# Designing a nanobody against a bacterial DUF5615 protein

The target is a bacterial protein containing a DUF5615 domain, and the binder is a nanobody, a single antibody domain.

Target sequence: MSFLADESCDFSVIHALRSVGYPVKAVAEIYPSLPDEMVLELAVAENRLLITEDKDFGEWVFAHQHAMMGVLLIRYPASMRASMVAAVIDLIEGHATELDSSFTVLEPGRARIRKKFKD

Starting nanobody: QVQLVESGGGSVQAGGSLRLSCAASGVTSNIQFMGWFRQAPGKQREFVAAIFLRTGTTYYADSVKGRFTITRDNAKNTMYLQMDSLKPEDTAVYYCNALRLVSIDLTEAYWGQGTQVTVSS

Structure prediction before any mutation:
């Protein structure tokens, strides 16, 4: 499973995922800015799960994406960054196959996984 | 390694046109997109336009939509930026860029040396 993190994604999430061995492409490390449509095109072209903390972008991507990629929307308060990072790792390691084509909202104490399409 | 060489920069009056070229050489397999960024003095480098090589889909910054057109000559590994209706605010060093997927873990961005575009009022 590989990931694309948009500019809104906290680097601590990216670092933690890489430390465990997951491929993560971070838009902010490649370009100073990139239009939202190009971020989506990169995720689709490389079959990466999009990680974002931007609710509006995450919902837009899920509404406009083709059936093949998942979205992980992280909704944590800024004061909870350490528990957020741990929760992201636990979610991905425990539910990888469920995330792959789903819109997932991760909040303190819960994850809501919703498939857009059935097979 | 990918090498990118820009050409076609220069000086032009406002309302004029220029065509930039970017020739790619070296290991050009698995390039995902090619594009143009620009940097004015004292500002950050900003996105201008890109073309995704597999689909041919093009993207433009809002500030250049309708005035700039990106195209690619697949046979020559050359990308072009047609710049019409140029404005003084288009004055910048223009950089060709290529994004190459080296492996699942590694993506490399390659940059040209830049070509100056100056638009005088």
């Amino acid at each position: 499973m590989s990931f694309l993190a948009d500019e809104s994604c906290d680097f601590s999430v990216i670092h933690a995922l890489r430390s465990v061995g997951y491929p993560v492409k971070a838009v902010a490390e490649i370009y100073p800015s990139l239009p939202d449509e190009m971020v989506l095109e990169l995720a689709v072209a490389e079959n990466r799960l999009l990680i974002t903390e931007d609710k509006d972008f995450g919902e837009w991507v899920f509404a406009h994406q083709h059936a093949m990629m998942g979205v992980l929307l992280i909704r944590y308060p800024a004061s909870m960054r350490a528990s957020m990072v741990a929760a992201v790792i636990d979610l991905i390691e425990g539910h990888a196959t469920e995330l792959d084509s789903s819109f997932t909202v991760l909040e303190p104490g819960r994850a809501r996984i919703r498939k857009k399409f059935k097979d | 390694q990918v090498q990118l060489v820009e050409s076609g920069g220069g000086s032009v009056q406002a309302g004029g046109s220029l065509r930039l070229s970017c020739a790619a050489s070296g290991v050009t397999s698995n390039i995902q997109f090619m594009g143009w960024f620009r940097q004015a003095p004292g500002k950050q480098r900003e996105f201008v336009a890109a073309i995704f090589l597999r689909t041919g889909t093009t993207y433009y910054a809002d500030s250049v939509k309708g005035r700039f057109t990106i195209t690619r000559d697949n046979a020559k590994n050359t990308m072009y930026l047609q710049m019409d209706s140029l404005k003084p605010e288009d004055t910048a060093v223009y950089y060709c860029n290529a994004l190459r997927l080296v492996s699942i873990d590694l993506t490399e961005a390659y940059w040209g040396q830049g070509t100056q575009v100056t638009v005088s009022s």

The site combines a helical surface, including the target's Met38, Glu41, Leu42 and Glu46, with loop residues such as Tyr31 and Arg48 and a strand carrying Lys25. Numbering runs sequentially along each chain rather than following an antibody scheme. Every structure here is modeled, and every verdict on binding is a prediction rather than a measurement.

Each trial mutates the nanobody and is compared with the best design so far, initially the starting sequence.

Trial 1. Gln32→Glu, Leu101→Trp and Thr107→Arg come together. Gln32 hydrogen-bonds to the target's Glu46, Leu101 rests against that glutamate, and Thr107 hydrogen-bonds to the target's Lys25. In this variant, predicted binding is far weaker, and the model cannot place the nanobody reliably. Two of the mutations put like charges together, a plausible cause, though none is tested alone.

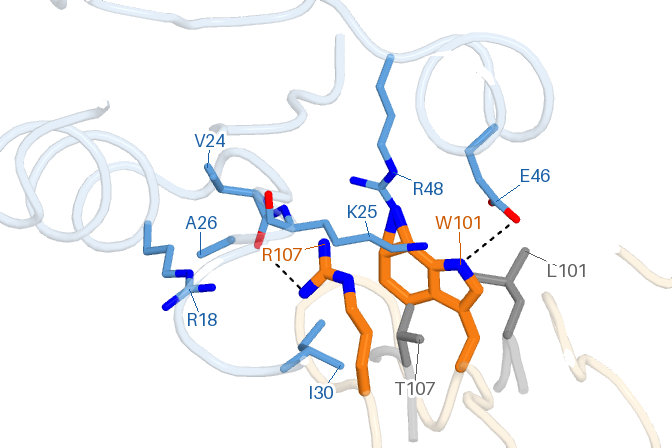
Thr107→Arg and Leu101→Trp near the target's Lys25, Glu46 and Arg48, with old side chains gray, new ones orange and target residues blue. These views use one predicted model apiece and draw its polar contacts as dashes; a bond that most other predictions lack is treated as absent in the text.

Trial 2. Phe33→Leu replaces a CDR1 ring lying against the target's Tyr31, Met38 and Leu42. Predicted binding goes down, with no dependable pose. Leucine is still hydrophobic, but probably fills this patch less well than a broad, flat ring.

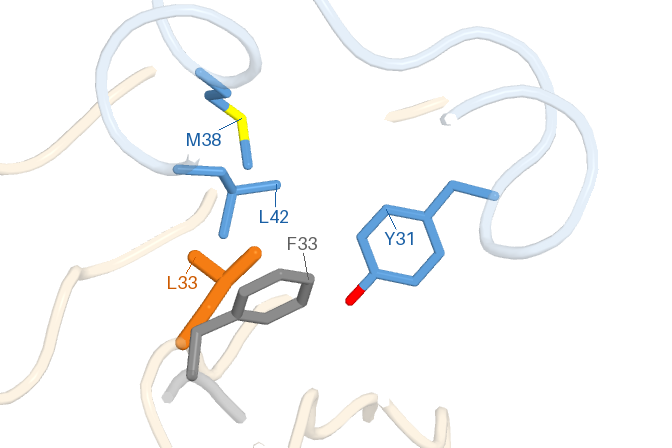
Phe33→Leu beside the target's Tyr31, Met38 and Leu42.

Trial 3. Ala50→Lys, Leu99→Trp and Asp105→Leu alter residues that touch, respectively, the target's Met38, its Tyr31 and Leu42, and its Pro23. Modeled binding is greatly diminished, and the docking is uncertain. A buried lysine or an oversized tryptophan could each be responsible.

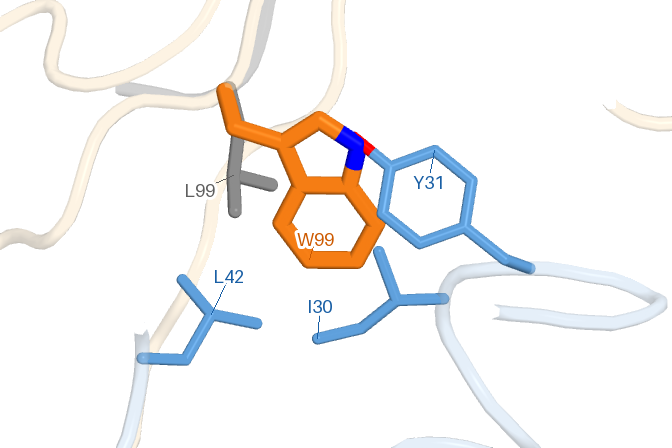
Leu99→Trp, overlaid on the earlier pose, with the target's Ile30, Tyr31 and Leu42.

Trial 4. Gln32→Asn shortens the partner of the target's Glu46, Phe52→Arg replaces a ring on its Met38, Glu41 and Leu42, and Leu99→Met changes a contact with its Tyr31 and Leu42. The set is predicted to be very detrimental, leaving no trustworthy complex. Putting charge on a largely greasy patch is one suspect.

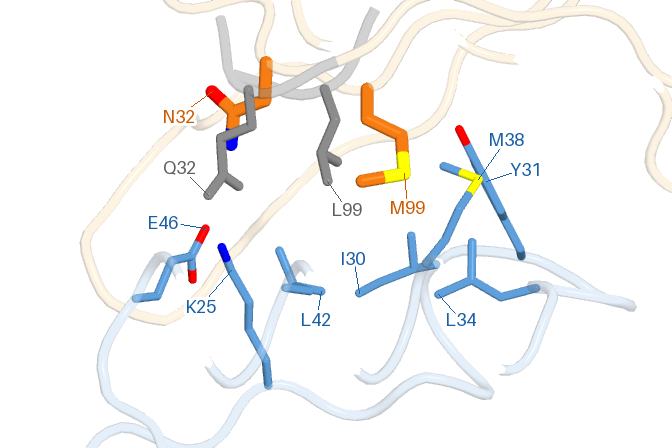
Leu99→Met and Gln32→Asn with the target's Tyr31, Leu42 and Glu46.

Trial 5. Gln32→Arg puts a positive charge where glutamine hydrogen-bonds to the target's Glu46. The computed interaction is far weaker, and no convincing pose emerges. A salt bridge looks possible on paper, but arginine may be too long, or too near the target's Lys25.

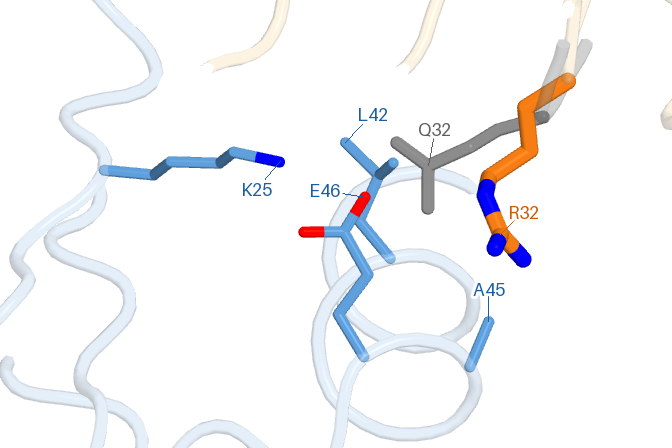
Gln32→Arg near the target's Lys25, Leu42, Ala45 and Glu46.

Trial 6. Leu99→Phe enlarges a CDR3 residue that sits against the target's Tyr31 and Leu42. Predicted binding drops sharply, and the placement becomes unreliable. The space may be too tight for a ring, which would also fit the earlier tryptophan variant.

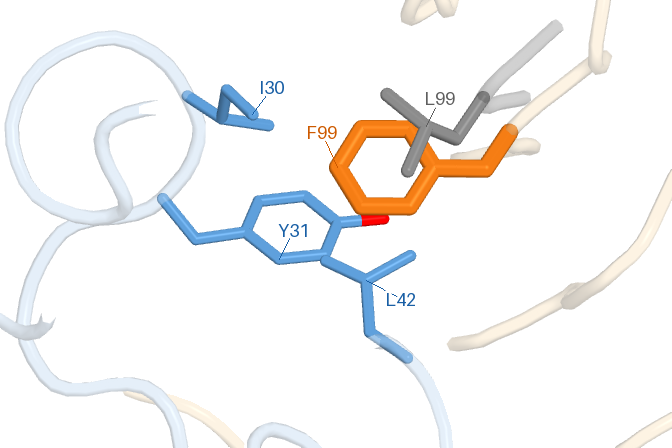
Leu99→Phe with the target's Ile30, Tyr31 and Leu42.

Trial 7. Phe33→Leu and Phe52→Tyr change both rings covering the target's Met38 and Leu42, while Leu101→Tyr changes a contact with its Glu46. Modeled binding is much diminished, without a credible pose. The loss exceeds that of Phe33→Leu alone, suggesting that at least one tyrosine adds to the cost.

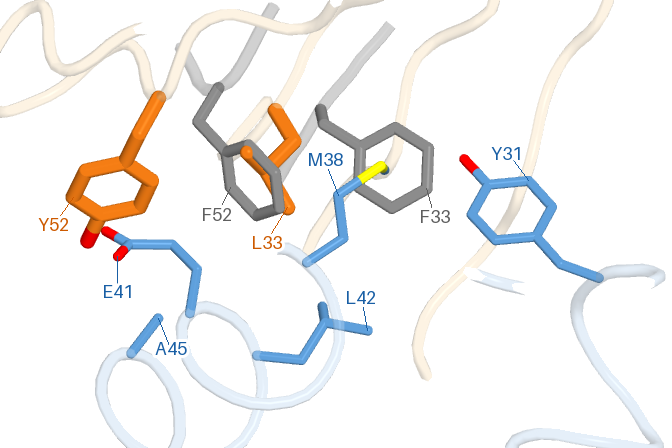
Phe33→Leu and Phe52→Tyr around the target's Tyr31, Met38, Glu41 and Leu42.

Trial 8. Leu101→Ile reshapes the CDR3 side chain resting on the target's Glu46. The mutation is predicted to be beneficial and is carried forward. Isoleucine touches the same glutamate, so its contacts don't explain the gain. Branching closer to the backbone may steady the loop.

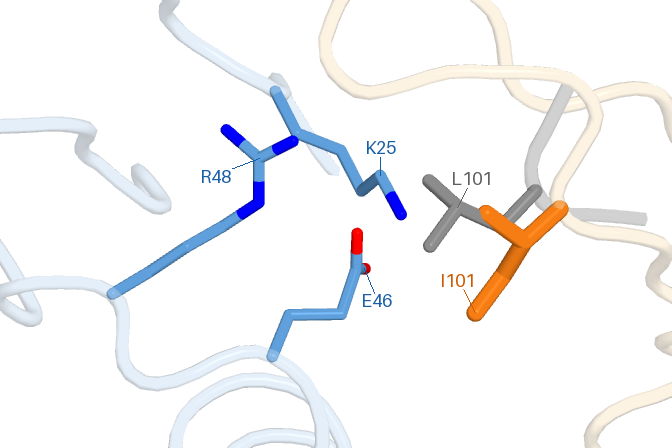
Leu101→Ile near the target's Lys25, Glu46 and Arg48.

Trial 9. Gln32→His, Tyr59→Arg and Ile104→Glu come together. Gln32 now only grazes the target. Tyr59 lies along the target's Glu37, Met38 and Glu41, hydrogen-bonding to the last, and Ile104 touches its Pro23 and makes a backbone hydrogen bond to Arg48. Predicted binding is far weaker, and the pose is uncertain. Losing the tyrosine's packing may outweigh any attraction between arginine and the glutamates, but the mutations cannot be separated.

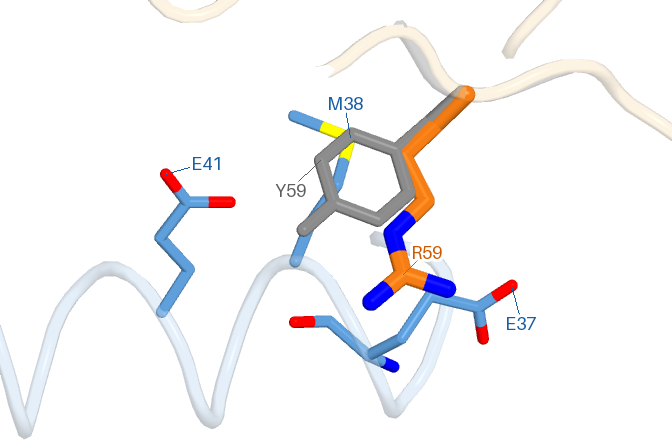
Tyr59→Arg, overlaid on the earlier pose, with the target's Glu37, Met38 and Glu41.

Trial 10. Leu99→Asp puts a small acid in place of a leucine that now contacts the target's Ile30 and Tyr31. Predicted binding goes up, and this becomes the best design so far. Asp99 forms a salt bridge with the target's Lys25 and both hydrogen-bonds to and leans on Tyr31. These gains apparently outweigh the nearby negative charge of Glu46 and some lost contacts, including the hydrogen bond from the nanobody's Asn97 to Tyr31. The nanobody's Phe47 also gains a backbone hydrogen bond with the target's Pro32.

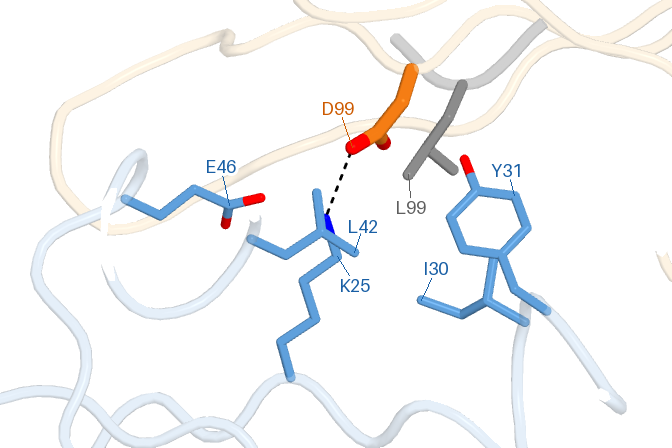
Leu99→Asp among the target's Lys25, Ile30, Tyr31 and Glu46.

Trial 11. Ile104→Arg changes a CDR3 residue that by now has no consistent contact with the target. Modeled binding is essentially preserved, and the mutation is not kept. Arginine only brushes the target's Glu46, so it probably sits mostly in solvent.

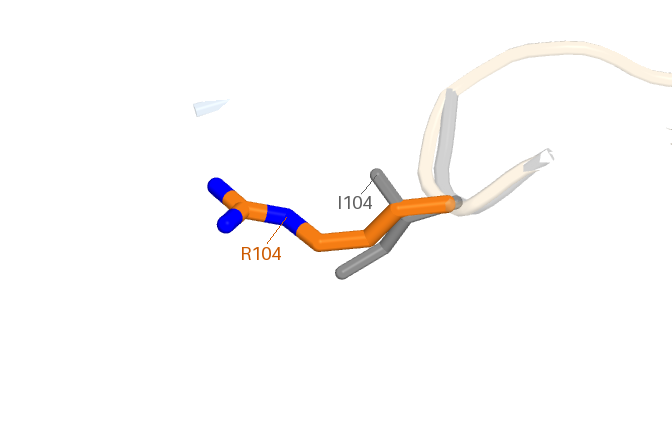
Ile104→Arg, with no target residue close enough to draw.

Trial 12. Phe33→Ile replaces the ring on the target's Tyr31, Met38 and Leu42, Ile104→Glu changes a residue without a steady partner, and Thr107→Asp replaces a hydrogen-bond partner of its Lys25. Together they are predicted to be strongly detrimental, and the model finds no reliable arrangement. Removing the ring is a likely contributor, given trial 2, though the added acids may matter too.

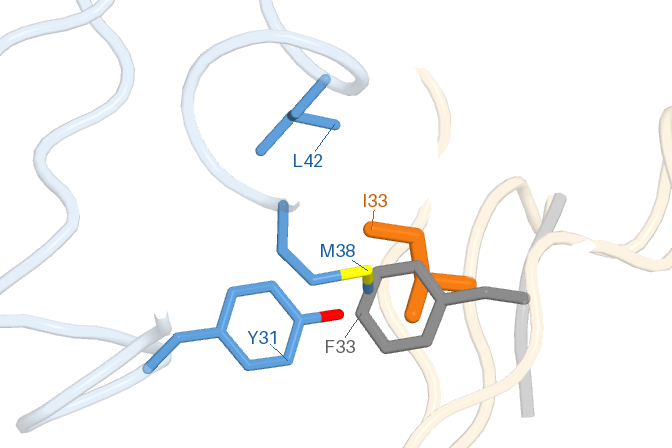
Phe33→Ile with the target's Tyr31, Met38 and Leu42.

Trial 13. Gln32→Val removes a hydrogen bond to the target's Glu46, Asp99→Asn neutralizes the partner of its Lys25, and Asp105→Glu lengthens a residue contacting its Ser2, Pro23 and Arg48. Predicted binding is about as strong as in the best design so far, which stays. Asn99 hydrogen-bonds to Lys25, Tyr31 and Glu46, perhaps making up for the salt bridge. Val32 makes only glancing contact, and Glu105 retains just Pro23.

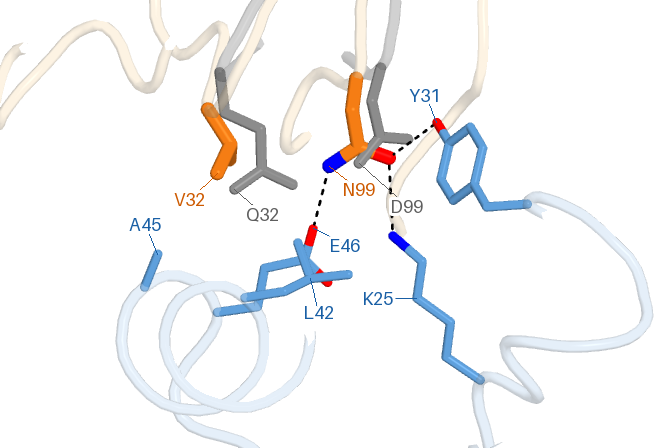
Asp99→Asn and Gln32→Val near the target's Lys25, Tyr31, Leu42 and Glu46.

Trial 14. Ala98→Lys lengthens a CDR3 residue that scarcely reaches the target's Tyr31. Predicted binding goes down. Lysine finds no new partner, and although some contacts appear elsewhere, the nanobody's Phe47 and Asp105 lose their backbone hydrogen bonds to the target. The cost is probably indirect, through a shift in how the nanobody sits.

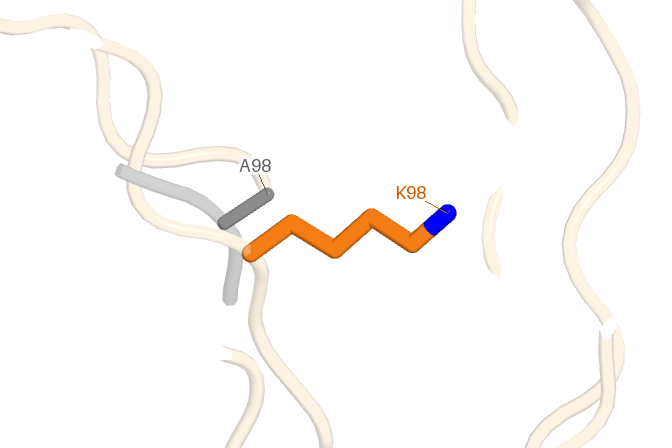
Ala98→Lys, with no target residue near enough to show.

Trial 15. Gln32→Trp swaps the hydrogen-bond partner of the target's Glu46 for a large ring. Modeled binding is diminished. Tryptophan settles on the target's Glu41, Leu42 and Ala45, but the nanobody's Phe33 and Phe52 both lose Leu42, and Tyr59 loses its hydrogen bond to Glu41. The newcomer seems to displace better contacts than it makes.

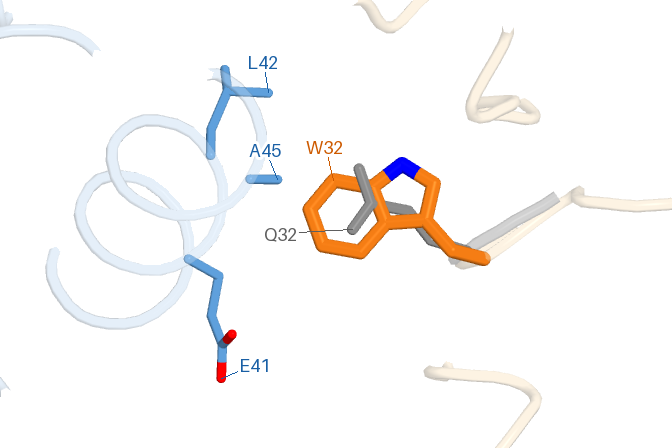
Gln32→Trp with the target's Glu41, Leu42 and Ala45, the old binder overlaid on the new pose.

Trial 16. Tyr59→Phe removes the hydroxyl that hydrogen-bonds to the target's Glu41. The change is predicted to be roughly neutral and is not kept. The ring still lies along the target's Glu37, Met38 and Glu41, suggesting that packing is this position's main contribution.

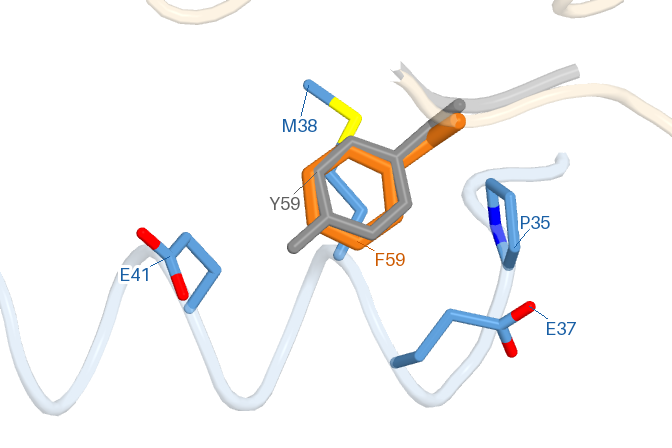
Tyr59→Phe beside the target's Pro35, Glu37, Met38 and Glu41.

Trial 17. Gln32→Ile, Thr55→Ser and Thr107→Ser come together. Gln32 hydrogen-bonds to the target's Glu46, Thr55 just skims its Glu41, and Thr107 hydrogen-bonds to its Lys25. Predicted binding is stronger, and all three are carried forward. Ile32 rests on the target's Ala45, Ser55 hydrogen-bonds to Glu41, and Ser107 hydrogen-bonds to Lys25, Glu46 and Arg48. Dropping threonine's methyl may let the hydroxyls turn toward their partners, though no single mutation can take the credit.

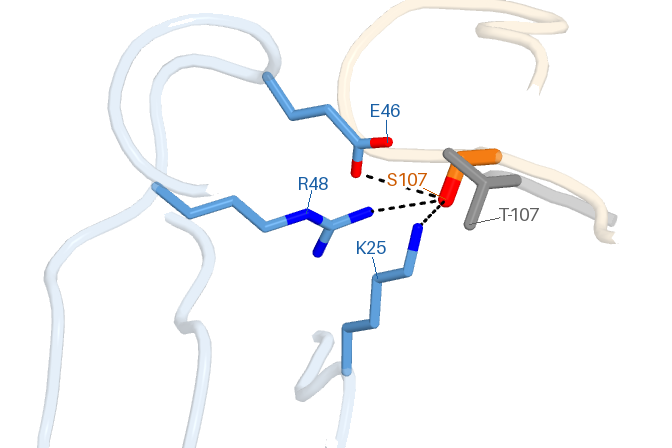
Thr107→Ser with the target's Lys25, Glu46 and Arg48.

Trial 18. Phe52→Tyr adds a hydroxyl to the CDR2 ring on the target's Met38, Glu41 and Leu42. Predicted binding goes down. Tyrosine hydrogen-bonds to the backbone of Met38 and Leu42 but stops packing against Leu42. The nanobody's Ser55 and Asp105 also lose hydrogen bonds, to the target's Glu41 and Ser2. Making room for the hydroxyl seems to disturb the surrounding fit.

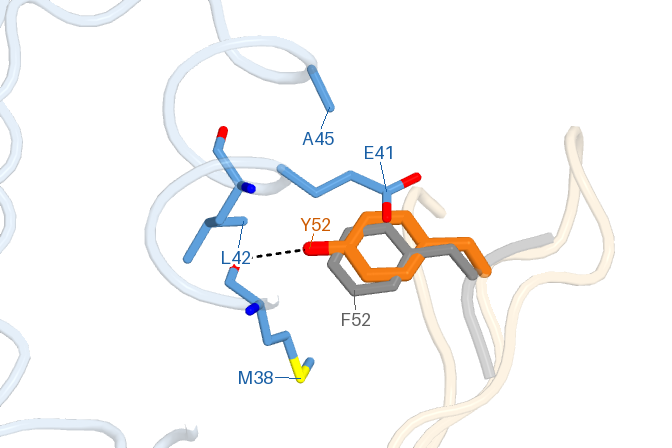
Phe52→Tyr near the target's Met38, Glu41, Leu42 and Ala45.

The best design overall comes from trial 17 and carries Gln32→Ile, Thr55→Ser, Leu99→Asp, Leu101→Ile and Thr107→Ser. It is predicted to bind far better than the starting nanobody, with a confidently modeled interface.

Final sequence: QVQLVESGGGSVQAGGSLRLSCAASGVTSNIIFMGWFRQAPGKQREFVAAIFLRSGTTYYADSVKGRFTITRDNAKNTMYLQMDSLKPEDTAVYYCNADRIVSIDLSEAYWGQGTQVTVSS

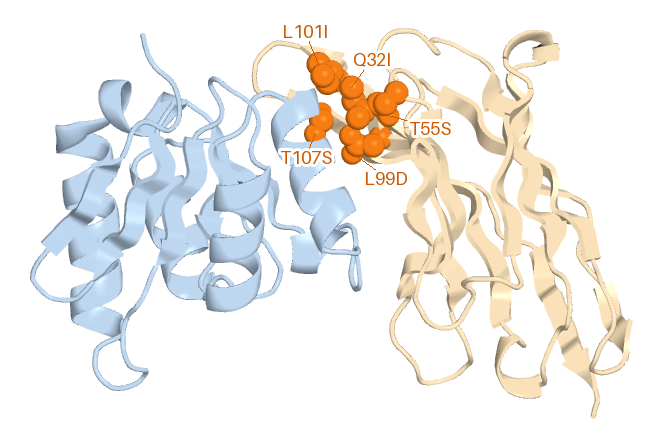
The final complex, with the target pale blue, the nanobody pale orange and side chains that differ from the start as orange spheres.

For the target's hydrophobic patch of Tyr31, Met38 and Leu42, the predictions favor phenylalanines at nanobody positions 33 and 52, with either tyrosine or phenylalanine at 59. Ala50 and the framework's Phe37, Phe47 and Trp111 complete this packing in the model.

Around the target's Lys25 and Glu46, they favor small polar side chains: aspartate at nanobody position 99, or possibly asparagine, and isoleucine alongside at 101. Serines at 55 and 107 and isoleucine at 32 are supported as a group, while position 104 appears to contribute little in the later designs.

The predictions argue against arginine or tryptophan at 32, lysine at 98, a ring at 99, losing the ring at 33 and adding a hydroxyl at 52. Overall, they favor keeping the aromatic core intact and meeting the charged rim with short side chains that can hydrogen-bond.